A tyrosine on a short stretch of helix marks this site, with two phenylalanines close by, a tryptophan on a neighboring strand and acidic residues around the rim. The target is the bacterial ribosomal silencing factor RsfS, and the binder is a 114-residue nanobody. Every structure and every effect on binding described here is computed, not measured.

Target sequence: MKTIDKAKLCLRVVGERKAISPVLLEIGKLSSITDYFLVASGNSSRQVQAIVRHVSTQLKNNGFRLYGIEGEQEGHWVLMDYGDVVIHIFYQPFREFYDIEGLWVEAPRIHPAAPEETESEQ

Starting nanobody: QVQLVETGGGLVQPGGSLRLSCTASGFIFSQRIMTWYRQAPGKQRELVAVIQSTGGRTNYTDSVRGRFTISRDNTKNMVYLQMNSLKPEDTAVYYCNVPPSESWGQGTQVTVSS

Predicted starting complex, target first:
Amino acid sequence: MKTIDKAKLCLRVVGERKAISPVLLEIGKLSSITDYFLVASGNSSRQVQAIVRHVSTQLKNNGFRLYGIEGEQEGHWVLMDYGDVVIHIFYQPFREFYDIEGLWVEAPRIHPAAPEETESEQ
Amino acid sequence: QVQLVETGGGLVQPGGSLRLSCTASGFIFSQRIMTWYRQAPGKQRELVAVIQSTGGRTNYTDSVRGRFTISRDNTKNMVYLQMNSLKPEDTAVYYCNVPPSESWGQGTQVTVSS
Repeated sequence: MKTIDKAKLCLRVVGERKAISPVLLEIGKLSSITDYFLVASGNSSRQVQAIVRHVSTQLKNNGFRLYGIEGEQEGHWVLMDYGDVVIHIFYQPFREFYDIEGLWVEAPRIHPAAPEETESEQ
Repeated sequence: QVQLVETGGGLVQPGGSLRLSCTASGFIFSQRIMTWYRQAPGKQRELVAVIQSTGGRTNYTDSVRGRFTISRDNTKNMVYLQMNSLKPEDTAVYYCNVPPSESWGQGTQVTVSS
């Protein structure tokens, strides 16, 4: 599977749990640390943890190796390291404070396809 | 395993300055955001400042903005907090952290009193 297809799968999987404002950043064009960041939010630490559990289950079922996970206990910022894709799930106020996307303002963004609306947008 | 060692705390009068240091190990320092938190007696630990991996972008909680400056030296695996115009309400144990890690050092005590 190409890395972009893996990244797009991750983007779809977070949307299945109504993650807020999910976005892919093409990091590999600017740095060798990874190829993609996926950034998304939940409305609460519990929703963050639920998104993380769903992502973990779905990616395991697709045979992707989880190299590390941090922050799951508090659910404020959870980092899931899948190697060439790194997933960041935030409780929304922490996403705004840390602004990790601001470090990568020049990275191209890929947003989810808009065939359906999420309840969190309205 | 993440290891963080904070130093530089002490007793200072209101209006004074301190420089805190944090030595970090157990992760690739130059690739990580670093933060300072503080915890006053009887309160929850609170975010104070953040610095991006390259050192170019920073953010601060409102109560310290303009008075505190976070910086880093990626060649030494160190993060710093320059604290100026200190106030009694800045009294706390200060911790550095590599978010979203839930590992903490012992912290360093800062006491601001006349």

Numbering runs sequentially along each chain, not by an antibody scheme. The tyrosine is the target's Y98, met at the start by binder T35, Y37, L47, V50 and P99. The nanobody's CDR2 loop lies along target F97 to L103, while CDR3 reaches the stretch from E70 to L79. Each round makes one or more swaps in the parent sequence, meaning the best design so far.

Round 1 tries R57Y in CDR2, where the arginine forms a salt bridge with target D99 and rests against G102. Predicted binding rises, and the swap is kept. The tyrosine still lies against D99 and hydrogen bonds to the backbone of target F97. A fairly rigid ring presenting a hydroxyl to the backbone seems to be worth more here than a flexible charge pair.

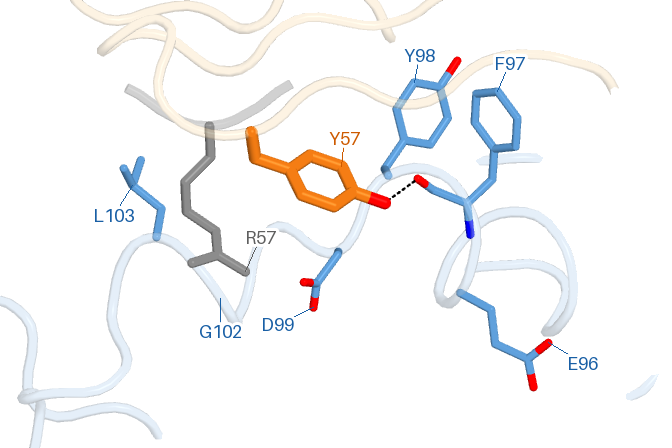
R57Y beside target F97, D99 and G102, with the old side chain gray, the new one orange and target residues blue. These views use one predicted model apiece and draw its polar contacts as dashes; some don't hold up in repeat predictions, and the text doesn't count them.

Round 2 brings P99T, P100Y and S101R to CDR3. Binder P99 touches target W77 and Y98, and S101 grazes E70. Binder P100 nestles against target E70, W77 and L79, sharing a main-chain hydrogen bond with G71. With these swaps, modelled binding is greatly weakened. The variant cannot be placed reliably on the target. Removing two prolines may loosen the loop, but no single swap can be blamed.

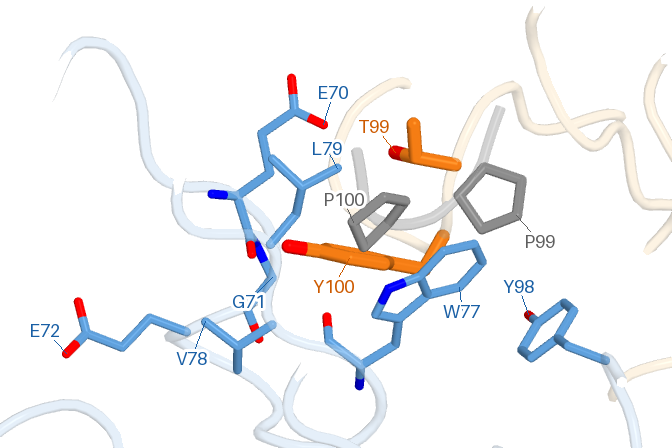
P100Y and P99T, overlaid on the parent's pose, near target E70, W77, L79 and Y98.

Round 3 makes the swap Q52W. This CDR2 glutamine hydrogen bonds to the backbone of target Y98 and D99 and touches L103. According to the prediction, the variant binds better than the parent sequence, which it replaces. Tryptophan retains the bond to Y98 and spreads over target D99, G102 and L103, so it probably helps by adding surface while still supplying a hydrogen bond donor.

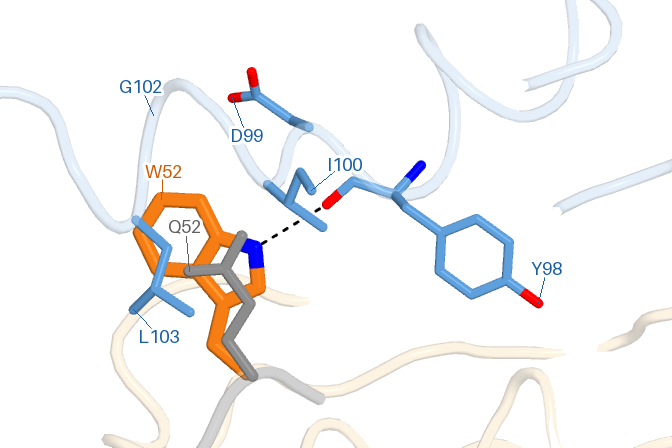
Q52W with target Y98, D99, G102 and L103.

Round 4 combines R32Y, T54V and P100L. In this parent, binder R32 has no stable partner, T54 brushes target L103, and P100 holds its place against E70, G71, W77 and L79. Binding drops sharply in the model. No dependable structure emerges, so the contacts cannot tell us which swap is responsible.

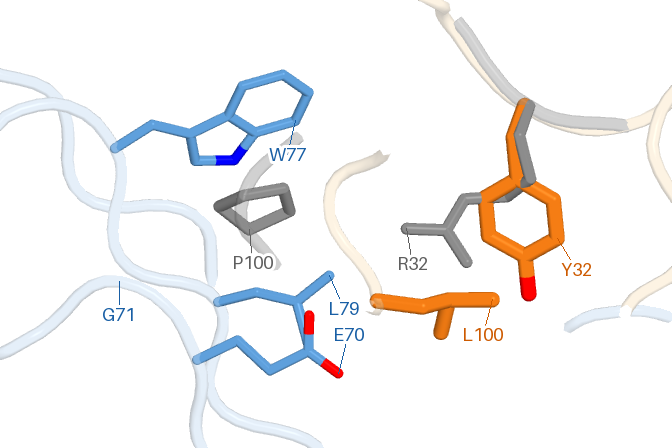
P100L and R32Y, overlaid on the parent's pose, near target E70, G71, W77 and L79.

Round 5 introduces Y57H, P99A and P100Q. Binder Y57 bonds to the target's F97 backbone and touches D99, while the two prolines cover E70, W77, L79 and Y98. Once the swaps are in, predicted binding is much weaker. Histidine only grazes D99, and glutamine loses both L79 and the main-chain bond to G71, though alanine keeps its predecessor's partners. Nearby contacts shift in both directions. Losing backbone hydrogen bonds in separate parts of the site is a plausible cause.

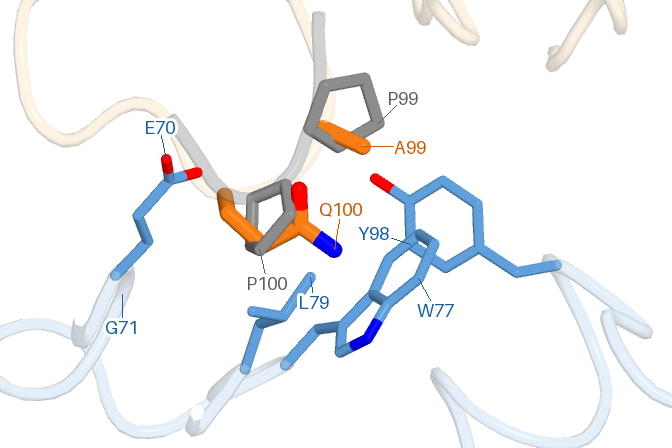
P100Q and P99A with target G71, W77, L79 and Y98.

Round 6 makes W52R, N59T and P99V. Binder W52 and N59 bond to the backbone of target Y98 and F97 respectively, and P99 leans on W77 and Y98. The variant is predicted to bind far worse than the parent sequence, and its position on the target is uncertain. All three swaps alter residues around the central aromatic patch, which may be more than it tolerates.

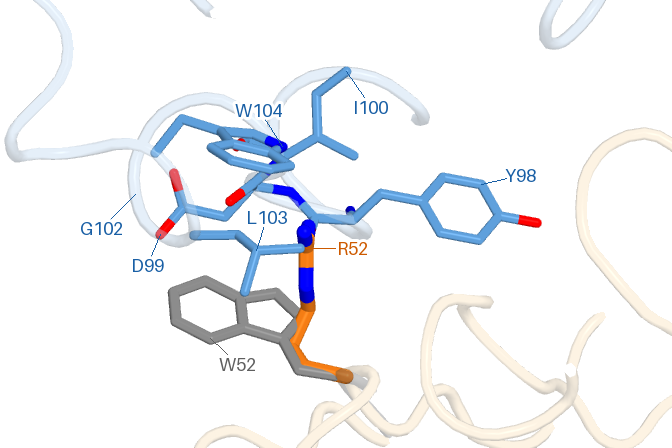
W52R, overlaid on the parent's pose, near target Y98, D99, G102 and L103.

Round 7 tries T35N, S53R and Y57D. Binder T35 touches target Y98, S53 just reaches L103, and Y57 engages F97 and D99. Computed binding falls steeply, and no trustworthy contacts remain to inspect. An aspartate next to target D99 could be repelled, although its effect is not separated from the others.

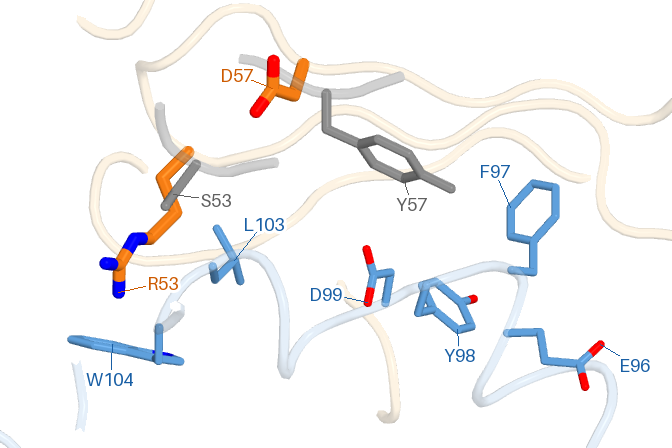
Y57D and S53R with target F97, D99 and L103.

Round 8 takes P100L alone, replacing the proline that sits against target E70, W77 and L79 and bonds to G71. When it enters the parent sequence, predicted binding is severely weakened, and the complex has no well-defined arrangement. Leucine ought to suit such hydrophobic neighbors, so the loop in this parent may depend on proline's restraint of the backbone.

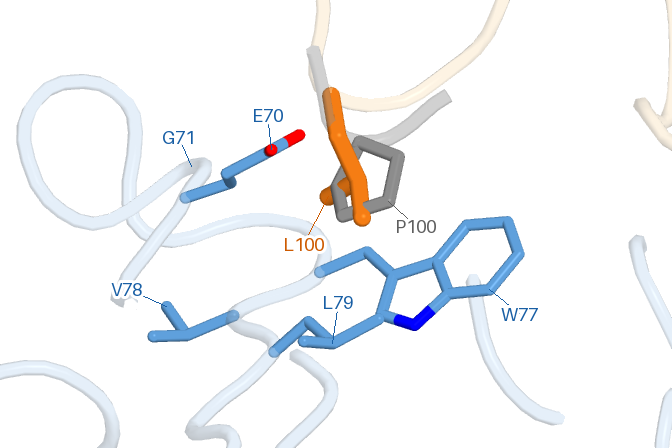
P100L with target E70, G71, W77 and L79.

Round 9 makes W52L, exchanging the ring that covers target D99, G102 and L103 and bonds to the Y98 backbone. By the prediction, this variant binds far worse than the parent sequence. It finds no convincing placement. Leucine is smaller and its side chain cannot donate a hydrogen bond, which suggests that hydrophobicity alone is not enough here.

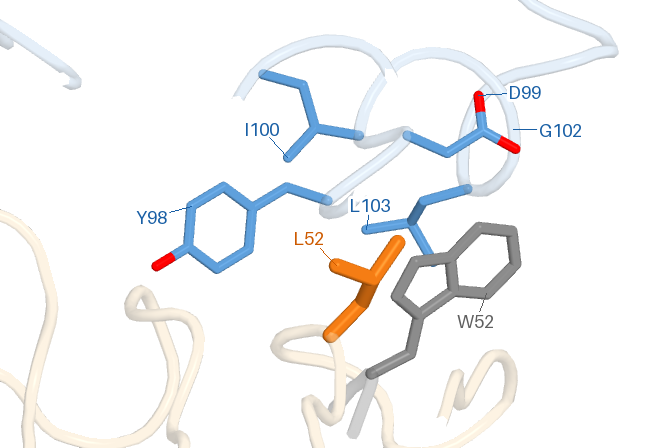
W52L with target Y98, D99, G102 and L103.

Round 10 combines I33T, W52Q and S101K. Binder I33 touches target Y98, I100 and L103, W52 lies over the same stretch, and S101 has a backbone hydrogen bond with target E70. Modelled binding rises, and all three swaps carry forward. Threonine keeps only Y98, while the restored glutamine bonds to the backbone of Y98 and D99. Binder K101 and R32 both form salt bridges with E70. That charge pairing may outweigh the lost packing, but the swaps are not tested apart.

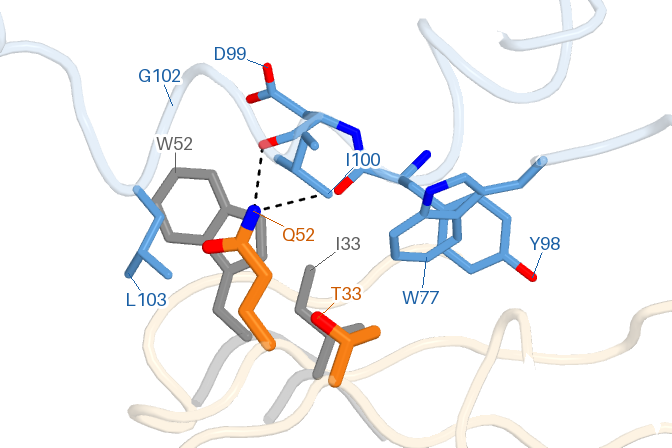
W52Q and I33T with target Y98, D99, I100 and L103.

Round 11 puts P100L into this new parent sequence, where the proline still meets target E70, G71, W77 and L79. With the swap in place, expected binding is greatly weakened, again without a reliable structure. The changes of round 10 evidently do not prepare the loop to give up this proline.

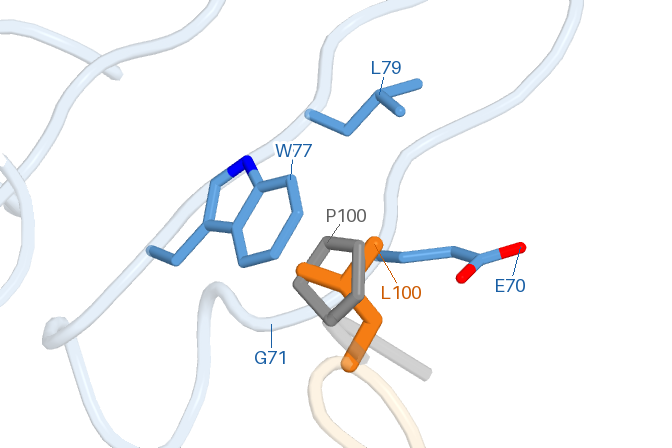
P100L beside target E70, G71, W77 and L79.

Round 12 joins R32Y, P100L and K101L. All three outgoing residues contact target E70, the arginine and lysine through salt bridges. The prediction has this variant binding far worse than the parent sequence, with no settled position on the target. Stripping E70 of both positive partners could contribute, as could the loss of proline.

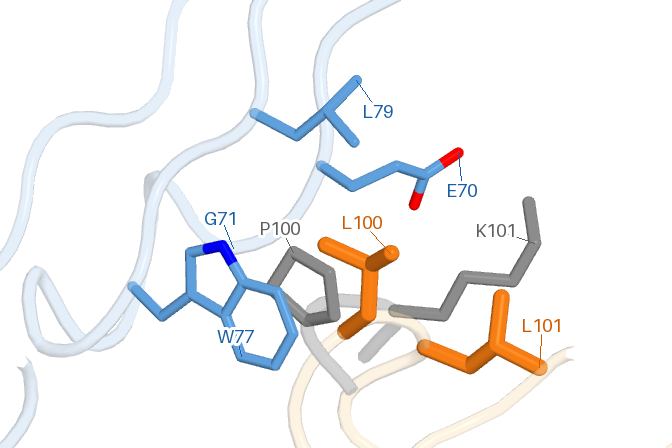
P100L and K101L with target E70, G71, W77 and L79.

Round 13 tries Q31E in CDR1, where the glutamine makes only glancing contact with the target's I33. Predicted binding drops a long way. Glutamate makes the same faint contact, so the contacts do not explain the result. One possibility is that extra negative charge is unwelcome near an acidic site.

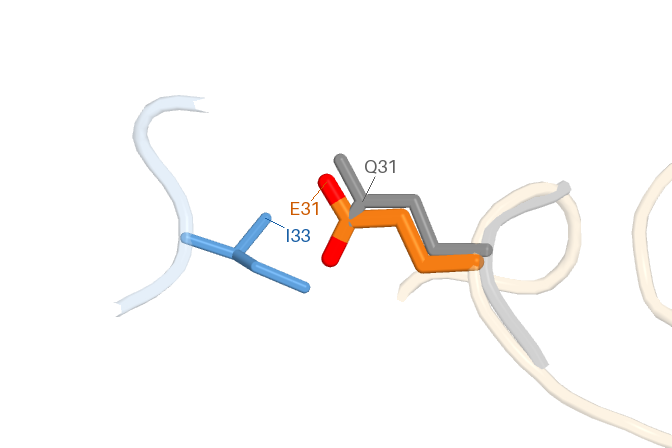
Q31E beside the target's I33.

Round 14 isolates R32Y, replacing an arginine that pairs with target E70. When this swap is introduced, computed binding is much weakened. Tyrosine finds no lasting partner, and binder T33 next door loses its contact with target Y98. The salt bridge seems to matter both in itself and as a brace for CDR1.

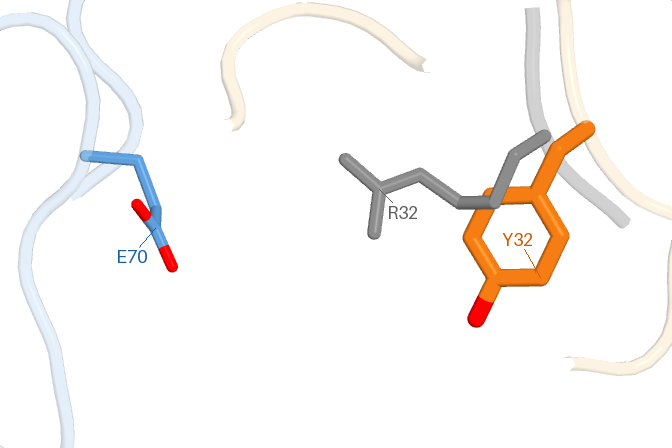
R32Y beside target E70.

Round 15 combines T54V, P100L and K101L. Binder T54 touches target L103, P100 meets E70, G71, W77 and L79, and K101 pairs with E70. According to the prediction, the variant binds better, and it becomes the parent sequence. Valine stays on L103, L100 keeps all of proline's partners including the G71 bond, and L101 only skims E70. Binder T33 gains target W77, Y57 gains L103 and E102 settles against E74, while P99 leaves W77 and Q52 loses its bond to D99.

A swap's value thus depends on its company. P100L is costly alone, yet acceptable with T54V and K101L, perhaps because the interface settles differently. Round 12 also has both leucines, but lacks V54 and R32, and either difference could matter.

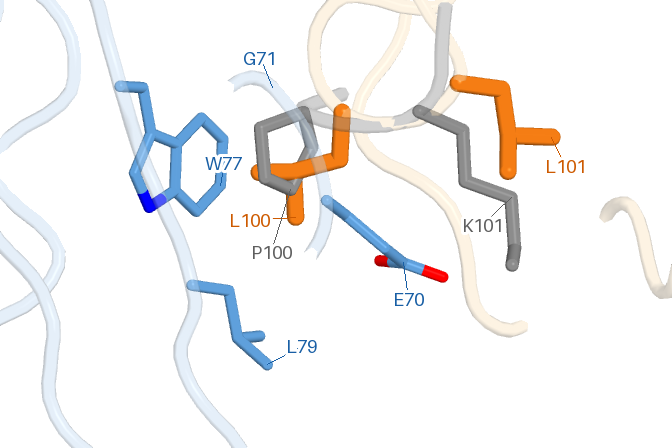
P100L and K101L beside target E70, G71, W77 and L79.

Round 16 tries R32N, T35I and Q52Y. Binder R32 pairs with target E70, T35 rests on Y98, and Q52 bonds to the Y98 backbone and touches L103. Binding falls heavily in the model, which offers no clear complex. The lost charge and crowding around Y98 by larger side chains are both candidate causes.

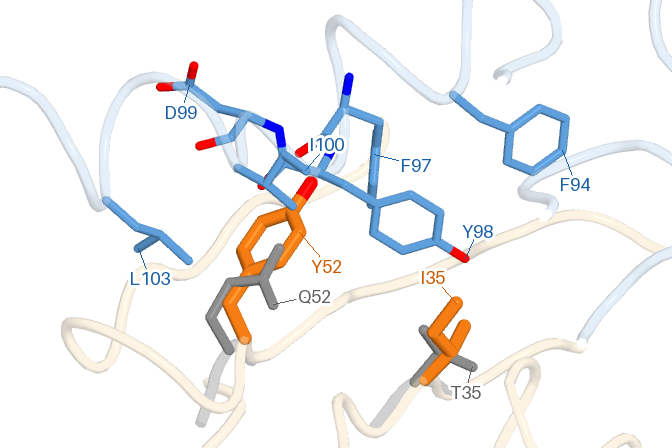
Q52Y and T35I, overlaid on the parent's pose, near target F97, Y98, D99 and L103.

Round 17 makes L100I, where leucine lies against target E70, W77 and L79 and bonds to G71. With its isomer in place, predicted binding is greatly weakened. Isoleucine keeps G71, W77 and L79 but trades E70 for V78. Binder P99 regains target W77, whereas binder T33 loses Y98 and binder W104 loses its hydrogen bond to E74. Branching next to the backbone may shift the loop enough to disturb these more distant contacts.

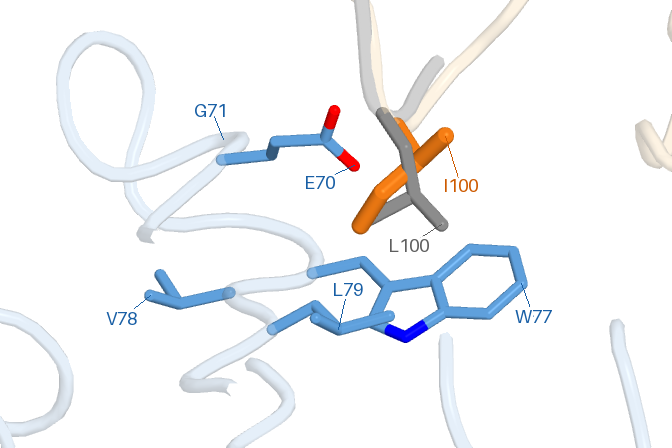
L100I with target E70, G71, W77, V78 and L79.

The best design overall comes from round 15. It carries I33T, T54V, R57Y, P100L and S101L relative to the start, is predicted to bind far better, and has a confidently modelled interface.

Final nanobody: QVQLVETGGGLVQPGGSLRLSCTASGFIFSQRTMTWYRQAPGKQRELVAVIQSVGGYTNYTDSVRGRFTISRDNTKNMVYLQMNSLKPEDTAVYYCNVPLLESWGQGTQVTVSS

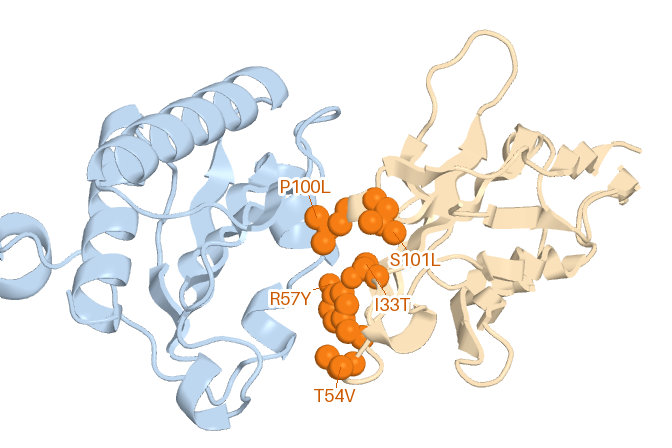
The final complex, with the target pale blue, the binder pale orange and side chains that differ from the start as orange spheres.

What does RsfS want from a binder? The predictions favor surrounding its F94, F97 and Y98 with small or aliphatic side chains, here binder T33, T35, L47, V50 and P99. They also favor hydrogen bond donors facing the target backbone at F97 and Y98: tyrosine at binder position 57, asparagine at 59, and glutamine or tryptophan at 52, where leucine fares badly. Binder V54 adds a nonpolar contact with target L103.

On the strand side, the predictions favor a residue at binder position 100 that covers target E70, W77 and L79 while keeping the main-chain bond to G71. Proline serves, and leucine does so only in the design that also has V54 and L101. Target E70 is best met by a positive partner, with binder R32 worth keeping and a lysine at 101 dispensable. The things to avoid are isoleucine at binder position 100, added negative charge such as glutamate at 31, and the assumption that a swap behaves alike alone and in combination.